Review of a 92-residue minibinder designed against arsenate reductase

The target is arsenate reductase, an enzyme that reduces arsenate to arsenite; the sequence below may be one domain of it. All structures and outcomes here are computed, not measured, so whether any of these designs really binds is unknown.

Target sequence: MKPVIFHNAKCQKSRNGLQYIKDKKIEPEVIEYLKDKPFTVQSLKEIVKKLGVKPFEIVRTQEADYKKIYKGKIFSDDQWINILIENPRLIRRPIIVVGDKAIFGDILEHIDTLL
Starting binder sequence: GFAERLRRAMAAASRETRDELRRVIRAARPEELEDILLQAVYVVVVEPARDESGDGDVGEAVREARAFYRALARLPVERLLALIQEILRSLQ

Predicted structure:
């Protein structure tokens, strides 16, 4: 099954994850999610479910907007999904999806469990 | 144990964070409560470890913090609520 990687070419962790997959002689589908903006409420919920986490766990807490606007505040799962759709820079990257499973590809050894 | 470690994490959080936790727990509908408590634990336990790592999610401190978060997440909701409320009351 062909992997899909939600990628940000300006992010080293995302580039490392993509290169790791390519080094395994696998050509993933690459989605530049900050440019293409592919997420809907339903599709992001499905990715979060495949990751096996809560929506607040997919947030990049080092982002300036997180620290300024969202840090220390509590939101429902639905509110987080909507925040992340409107602010995709806040989503941890890369996210790698194969079928019904997904992982964050910033920990390279975890990619092996998916492939 | 769990209680003492969670108390230290909550004491290290800002007063603004603790006030937010008091507010959202008080306003929570029953169906929201578990998610709110889990997020509260995540904010005080995991986020500080991620901030110190610089890379977010790599390193021993982050893995250990996540393990503690997941251990707390296995508690019955009523027990986690009681624990968090007792700690928040003691830190007023």
């Amino acid at each position: 099954m062909k992997p899909v990687i939600f990628h940000n070419a300006k992010c080293q962790k995302s580039r490392n994850g993509l290169q790791y997959i390519k080094d395994k002689k696998i050509e993933p589908e690459v989605i530049e999610y900050l440019k293409d903006k592919p997420f809907t409420v339903q599709s992001l919920k499905e990715i979060v479910k495949k990751l096996g986490v809560k929506p607040f766990e997919i947030v990049r807490t080092q982002e300036a907007d997180y620290k300024k606007i969202y840090k220390g505040k509590i939101f429902s799962d639905d509110q987080w999904i909507n925040i992340l759709i409107e602010n995709p820079r806040l989503i941890r990257r890369p996210i790698i999806v194969v079928g019904d499973k997904a992982i964050f590809g910033d920990i390279l050894e975890h990619i092996d469990t998916l492939l | 144990g769990f209680a003492e470690r969670l108390r230290r994490a909550m004491a290290a959080a800002s007063r603004e964070t603790r006030d937010e936790l008091r507010r959202v727990i008080r306003a929570a509908r029953p169906e929201e409560l578990e998610d709110i408590l889990l997020q509260a634990v995540y904010v005080v336990v995991v986020e500080p470890a991620r901030d110190e790592s610089g890379d977010g999610d790599v390193g021993e401190a982050v893995r250990e913090a996540r393990a503690f978060y997941r251990a707390l997440a296995r508690l019955p909701v009523e027990r986690l609520l009681a624990l968090i409320q007792e700690i928040l009351r003691s830190l007023q």

The site on the target mixes greasy and charged surface. Phe56, Ile74 and Trp80 offer nonpolar or aromatic area, Lys54, Lys71, Lys73 and Arg92 bring positive charge, and Glu57 and Asp77 bring negative charge. The loop from Gly72 to Ser76 also exposes backbone that can hydrogen bond. The starting binder meets this surface mainly with helices 2 and 3, helped by a loop and helix 4. Each round makes two swaps in the working design, which is the best one so far. If the result ranks higher, both swaps are carried forward; otherwise the working design stays as it was. Swapped residues are always the binder's.

Round 1 tries Glu20 to Pro on helix 2 and Asp35 to Glu on helix 3, and is computed to be strongly unfavorable. In the working design, Glu20 lies along the target's Lys73 and hydrogen bonds to the backbone of Ile74, while Asp35 forms a salt bridge with Lys54. The variant has no reliable predicted placement on the target. Proline tends to break helices, which may be the larger problem, though the pair cannot be separated.

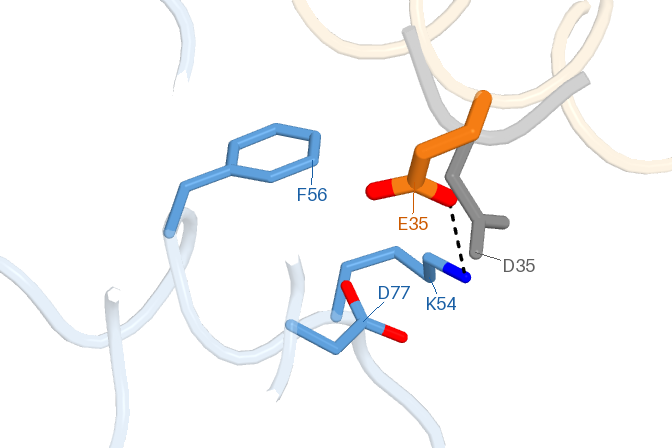
Asp35 to Glu in close-up, with the old side chain gray, the new one orange, and the target's Lys54, Phe56 and Asp77 blue. Dashes in these pictures mark polar contacts in a single prediction; the text counts only contacts that most of the models share.

Round 2 tries Glu20 to Asp and Gln39 to Asp, and the modelled interface deteriorates. Gln39, on helix 3, touches the target's Phe56 and Ile74 and hydrogen bonds to Trp80 and to the backbone of Phe75. Asp39 gives these up for a salt bridge with Lys54, which Asp35 loses as the whole pose shifts. Asp20 keeps its bond to the Ile74 backbone. A likely cost is that the new negative charge sits close to the target's Asp77.

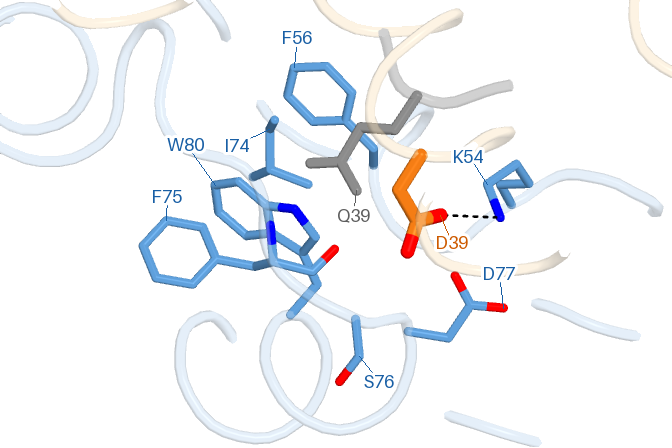
Gln39 to Asp, with the target's Lys54, Phe56, Ile74, Phe75, Ser76, Asp77 and Trp80.

Round 3 pairs Tyr42 to Ser on helix 3 with Arg66 to Ala on helix 4, and ranks much lower. Tyr42 rests on the target's Phe56 and Glu57, and Arg66 forms a salt bridge with Glu57. With both replaced, the model finds no dependable pose. The variant gives up an aromatic ring and a positive charge at neighboring points of the target, which plausibly weakens its hold there.

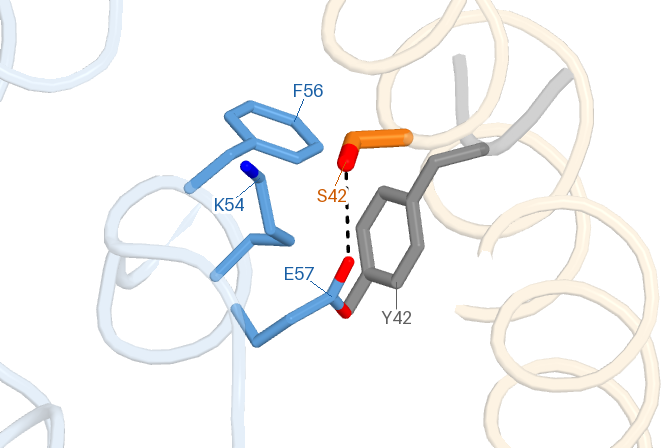
Tyr42 to Ser, with the target's Lys54, Phe56 and Glu57.

Round 4 tries Ala40 to Val on helix 3 and Tyr69 to Arg on helix 4, and is predicted to diminish binding. Tyr69 sits against the target's Phe56 and Glu57 and hydrogen bonds to Glu57. Arg69 makes a salt bridge with Glu57, touches Val53 and bonds to the backbone of Gly52, but it leaves Phe56. Position 40 only grazes Ile74 either way. Asp57 also loses its salt bridge with Arg92, so the new charge pair may not repay what is lost.

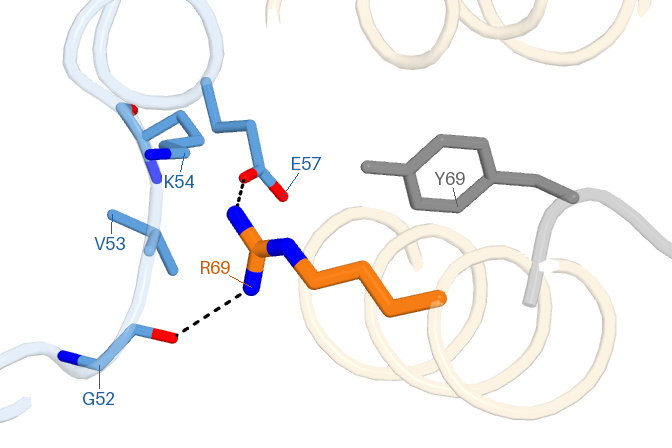
Tyr69 to Arg, the old binder laid onto the new pose, with the target's Gly52, Val53, Lys54 and Glu57.

Round 5 tries Glu20 to Met and Val43 to Ser, and the predicted ranking is essentially unchanged, so neither swap is kept. Met20 trades the contact with Lys73 and the backbone hydrogen bond for nonpolar contact with the target's Gly72 and Ile74. Val43, on helix 3, grazes Ile74, and Ser43 has no lasting contact. Leu21 also loses Ile74. Met20's greasy contact may offset these losses.

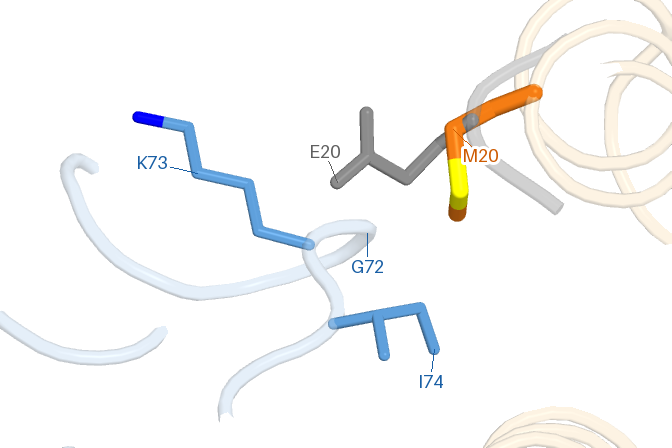
Glu20 to Met, with the target's Gly72, Lys73 and Ile74.

Round 6 combines Glu20 to Gly with Ile36 to Val on helix 3, and is computed to be strongly unfavorable. Glu20 has the contacts described above, and Ile36 presses on the target's Ile74. The variant has no pose that can be trusted. Glycine has no side chain to reach Lys73 and makes a helix more flexible, a plausible cause, but the swap at Ile36 is not ruled out.

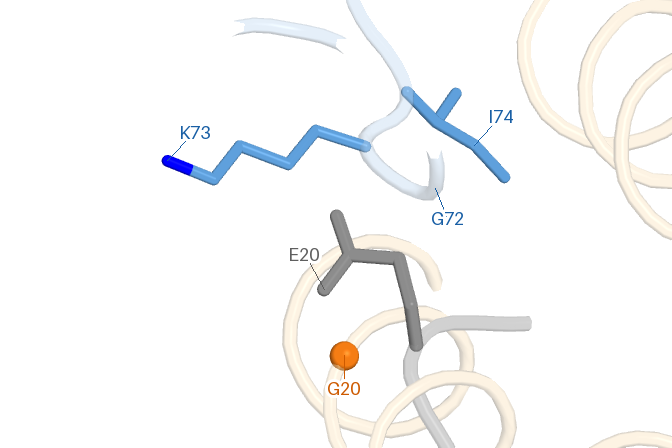
Glu20 to Gly, with the target's Gly72, Lys73 and Ile74.

Round 7 tries Gln39 to Arg and Arg70 to Met, and the modelled interface deteriorates badly, with no reliable placement. Arg70, on helix 4, has no lasting contact with the target, whereas Gln39 is well embedded among Phe56, Ile74, Phe75 and Trp80. A longer, positively charged side chain probably fits that spot poorly.

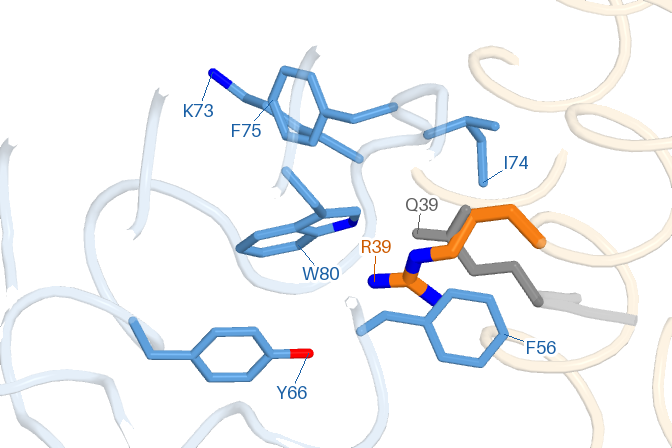
Gln39 to Arg, with the target's Phe56, Tyr66, Lys73, Ile74, Phe75 and Trp80.

Round 8 tries Gln39 to Asn and Val43 to Tyr. It ranks higher, and both swaps are carried forward. Asn39 keeps the hydrogen bond to the Phe75 backbone and gains one to the target's Asp77, but loses Phe56, Ile74 and Trp80. Tyr43 now reaches Phe56, Gly72 and Ile74 and bonds to the Gly72 backbone. Asp35 and Ile36 gain Ser76, while Glu47 loses Tyr66. The added aromatic contact may help, but the two swaps are not tested apart.

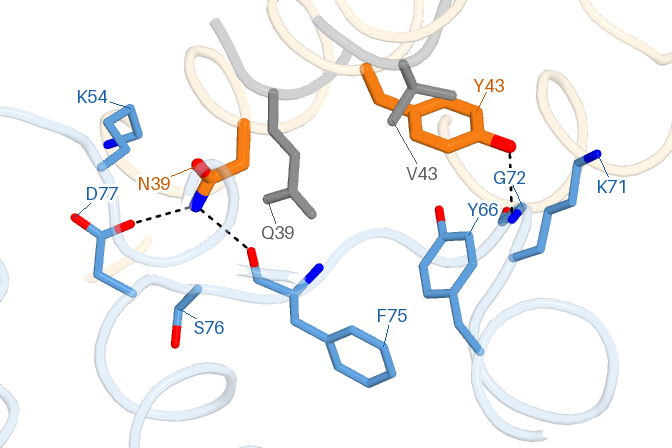
Gln39 to Asn and Val43 to Tyr, with the target's Lys54, Tyr66, Lys71, Gly72, Phe75, Ser76 and Asp77.

Round 9 tries Leu38 to Ala and Asn39 to Ser, both on helix 3, and is predicted to diminish binding. Ser39 still bonds to the Phe75 backbone but no longer reaches the target's Asp77. Leu38 and Ala38 alike only graze Lys54. Ile36 loses Ile74 and Phe75, and Asp35 loses Ser76. Serine's shorter side chain may explain the missing bond to Asp77.

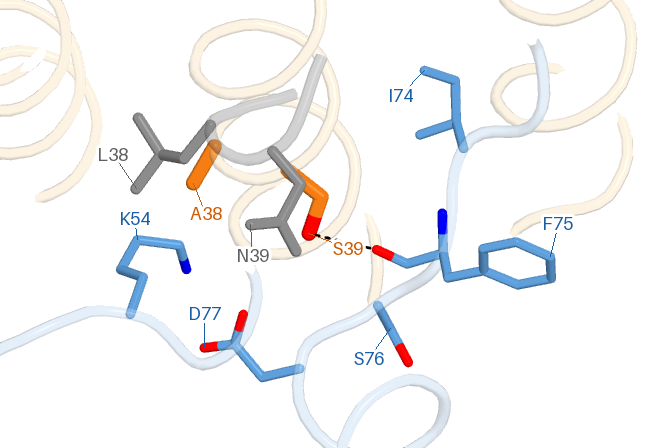
Asn39 to Ser and Leu38 to Ala, with the target's Lys54, Ile74, Phe75, Ser76 and Asp77.

Round 10 tries Thr17 to Ser on helix 2 and Tyr43 to Thr, and ranks much lower. Position 17 grazes Gly72 before and after. Thr43 keeps only a faint touch on the target's Phe56, losing Gly72 and Ile74. Glu47 turns from Thr61 to Tyr66, and Leu21 regains Ile74. Those gains evidently do not compensate, perhaps because threonine is much smaller than tyrosine and lacks its ring.

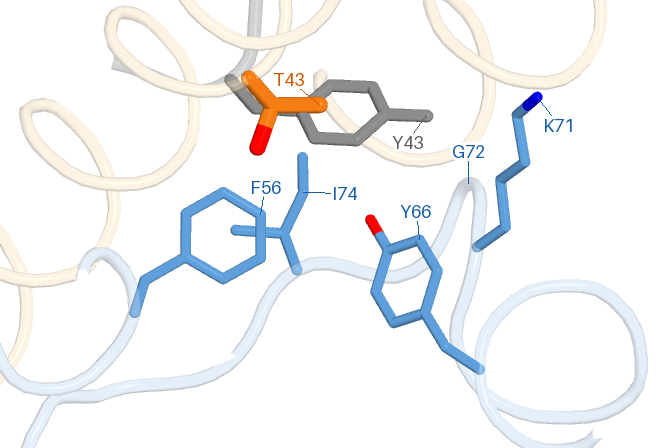
Tyr43 to Thr, with the target's Phe56, Tyr66, Lys71, Gly72 and Ile74.

Round 11 tries Ile36 to Pro and Arg66 to Tyr, and is computed to be strongly unfavorable. Ile36 now lies against the target's Ile74, Phe75 and Ser76, and Arg66 holds its salt bridge with Glu57. The variant has no dependable pose. Proline within helix 3 is a likely cause, although tyrosine also removes the positive charge facing Glu57.

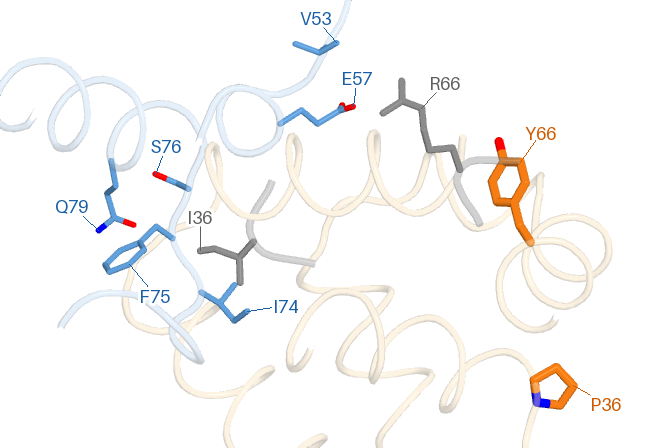
Ile36 to Pro and Arg66 to Tyr, the variant laid onto the earlier design's pose, with the target's Val53, Glu57, Ile74, Phe75, Ser76 and Gln79.

Round 12 tries Tyr43 to Asn and Asp51 to Leu, both on helix 3, and the modelled interface deteriorates. Asn43 merely grazes Tyr66, Gly72 and Lys73, where Tyr43 had firm contacts. Leu51 lies against the target's Thr61 and Lys71, more contact than Asp51 makes in this working design. The lost aromatic contact at 43 may therefore outweigh the gain at 51.

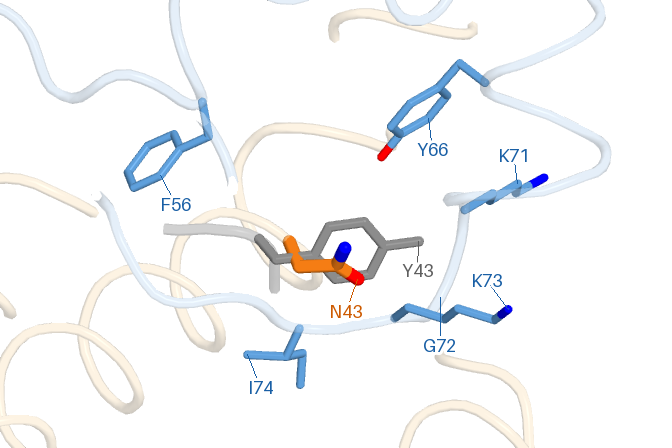
Tyr43 to Asn, with the target's Phe56, Tyr66, Lys71, Gly72, Lys73 and Ile74.

Round 13 tries Ile36 to Leu and Glu47 to Leu, and is predicted to leave binding about level, so the working design stays. Leu36 keeps all three of Ile36's target contacts, Ile74, Phe75 and Ser76, as expected for a similar nonpolar side chain. Leu47 keeps Thr61 but loses Phe56 and the hydrogen bond to Thr61.

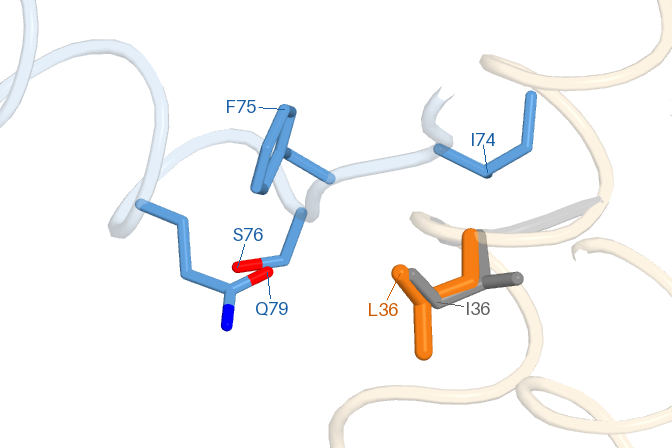
Ile36 to Leu, with the target's Ile74, Phe75, Ser76 and Gln79.

Round 14 tries Ser53 to Asp at helix 3 and Phe68 to Leu on helix 4. It is computed to be favorable, and both swaps are carried forward. Neither position has lasting contact with the target before or after. Elsewhere, Arg50 loses its bond to the Val59 backbone, and Asp55 comes near the like-charged Asp106. The contacts do not explain the improvement.

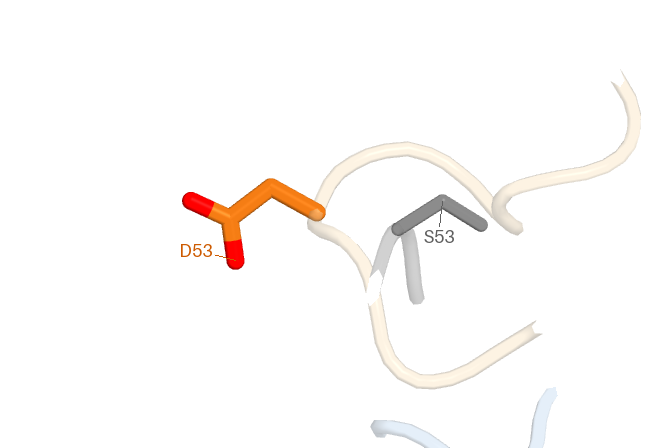
Ser53 to Asp, the old binder laid onto the new pose; no target residue is close enough to be drawn.

Round 15 tries Ala40 to Arg and Asp57 to Ser in the loop, and ranks much lower, with no trustworthy pose. Ala40 rests on the target's Ile74, and Asp57 forms a salt bridge with Arg92. The variant puts a large charged side chain beside a nonpolar residue and removes a charge partner; either could plausibly hurt.

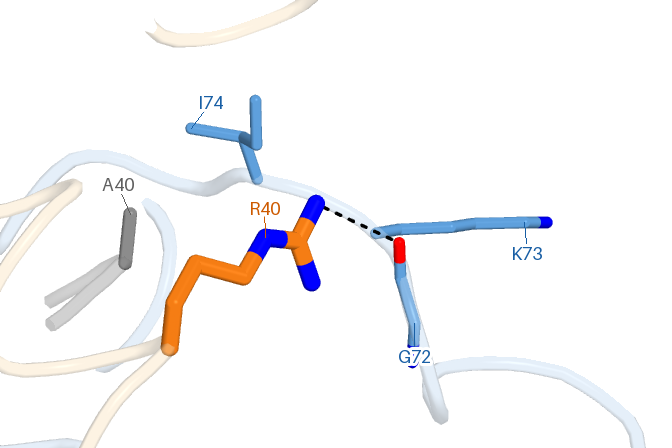
Ala40 to Arg, with the target's Gly72, Lys73 and Ile74.

Round 16 tries Leu38 to Asp and Ala71 to Arg on helix 4, and is predicted to diminish binding. Asp38 gains a salt bridge with the target's Lys54, which Leu38 touches through nonpolar contact. Position 71 has no lasting contact either way. Ile36 and Ala40 both lose Ile74, and Glu47 loses its bond to Thr61. The new salt bridge may simply be worth less than these losses.

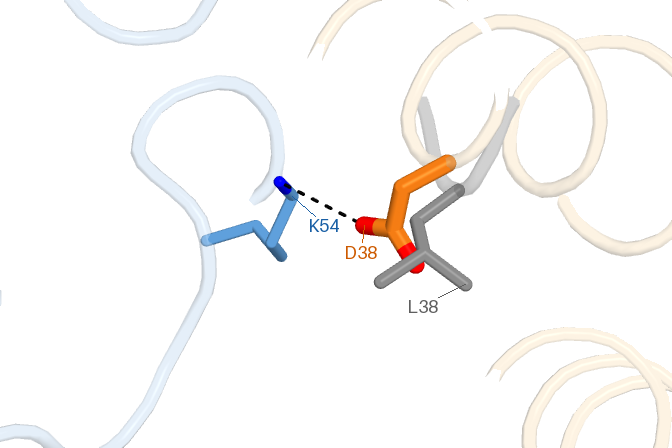
Leu38 to Asp with Ala71 to Arg also present, and the target's Lys54.

Round 17 pairs Leu38 to Asp with Val24 to Ala on helix 2, and again the modelled interface deteriorates. Asp38 makes the same salt bridge with Lys54. Ala24 still touches the target's Ile74, as Val24 does, but Glu20 loses its bond to the Ile74 backbone. With two different partners giving the same direction, Asp38 is the likelier burden, though it is never tested alone.

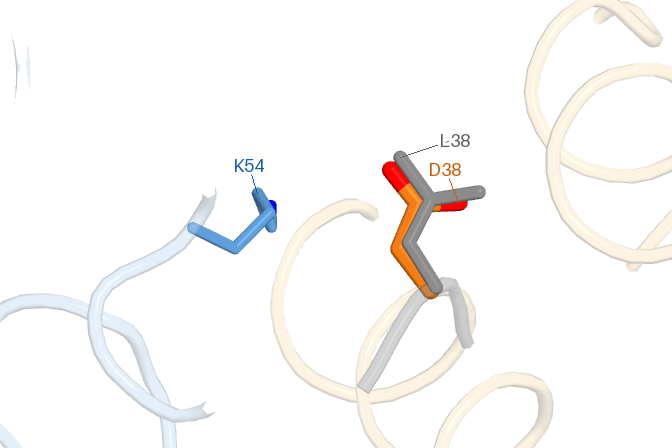
Leu38 to Asp with Val24 to Ala also present, and the target's Lys54.

Round 18 tries Val24 to Ala again, now with Tyr43 to Val. It ranks higher, and both swaps are carried forward, which returns position 43 to its starting residue. Ala24 keeps Ile74. Val43 only grazes Gly72, Lys73 and Ile74, yet Leu21 regains Ile74, and Leu38 and Asn39 now reach the target's Phe56. Losing the bulky ring may let these neighbors sit closer.

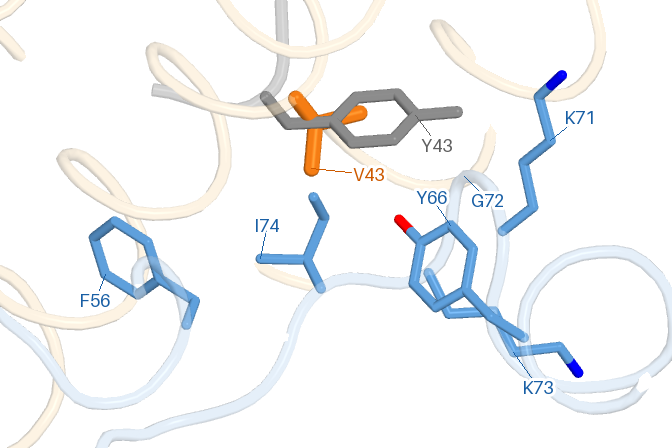
Tyr43 to Val, with the target's Phe56, Tyr66, Lys71, Gly72, Lys73 and Ile74.

Round 19 tries Ala40 to Gln and Glu47 to Tyr, and is computed to be strongly unfavorable. Gln40 gains contact with Ile74. Tyr47 still touches the target's Thr61 and Tyr66 and bonds to the Phe56 backbone, but loses the hydrogen bond to Tyr66. Around them, Glu20 loses its backbone bond, Leu21 loses Ile74, and Asp51 loses its salt bridge with Lys71. The larger side chains may disturb these neighbors.

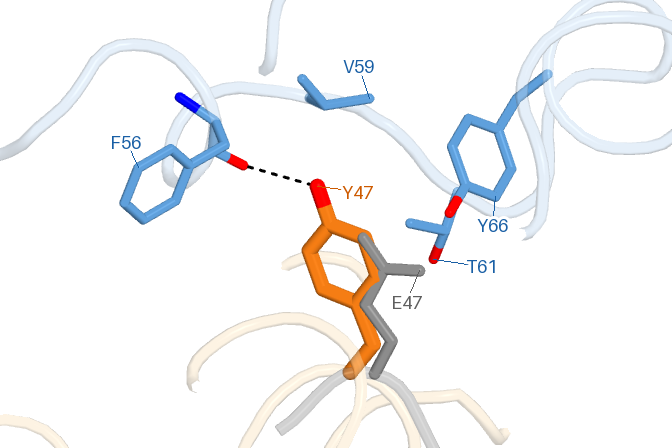
Glu47 to Tyr, with the target's Phe56, Val59, Thr61 and Tyr66.

The best design overall is therefore the one from round 18. It differs from the start by Val24 to Ala, Gln39 to Asn, Ser53 to Asp and Phe68 to Leu, and it ranks far higher than the start by prediction.

Final binder sequence: GFAERLRRAMAAASRETRDELRRAIRAARPEELEDILLNAVYVVVVEPARDEDGDGDVGEAVREARALYRALARLPVERLLALIQEILRSLQ

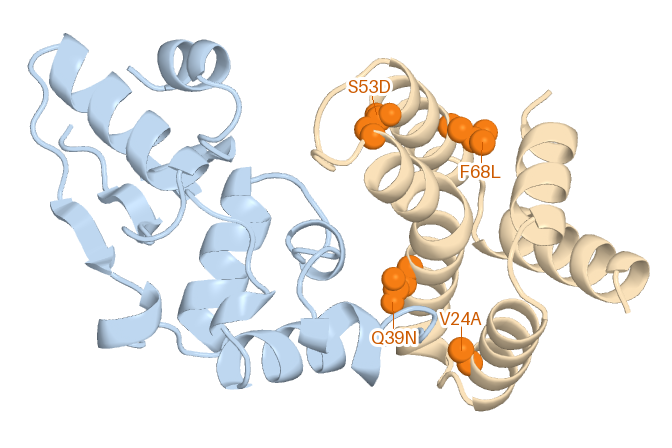
The whole final complex, target pale blue and binder pale orange, with the side chains that differ from the start shown as orange spheres.

For this target, the predictions favor a nonpolar core on helices 2 and 3 ringed by matched charges. Around the target's Ile74, Leu21, Ala24 and Ile36 supply the greasy contact; leucine also serves at 36. Position 39 favors a short, neutral amide: asparagine is in the best design, where it reaches Phe56, Ile74, Trp80 and the Phe75 backbone, while aspartate, arginine and serine all come with lower rankings. Position 43 accepts valine or tyrosine depending on its surroundings; threonine and asparagine rank lower, and serine changes little. Leucine suits 38, where aspartate ranks lower in two different pairings despite its salt bridge with Lys54.

Around that core, the favored pattern is acids at 35, 51 and 57 facing Lys54, Lys71 and Arg92, Arg66 facing Glu57, and tyrosines at 42 and 69 covering Phe56 and Glu57. Glutamate at 20 reaches Lys73 and the Ile74 backbone, though methionine comes out level. Glutamate at 47 bonds to Tyr66; leucine there is also level, but tyrosine is not favored. Position 40 is best left as alanine, since valine, glutamine and arginine all appear in lower-ranked pairs.

The things to avoid are proline or glycine in the contacting helices, extra negative charge near Asp77, and bulk or charge forced in beside Ile74. Most of these lessons rest on paired swaps, so they are leanings rather than isolated effects, and the benefit seen with Asp53 and Leu68 remains unexplained by contacts.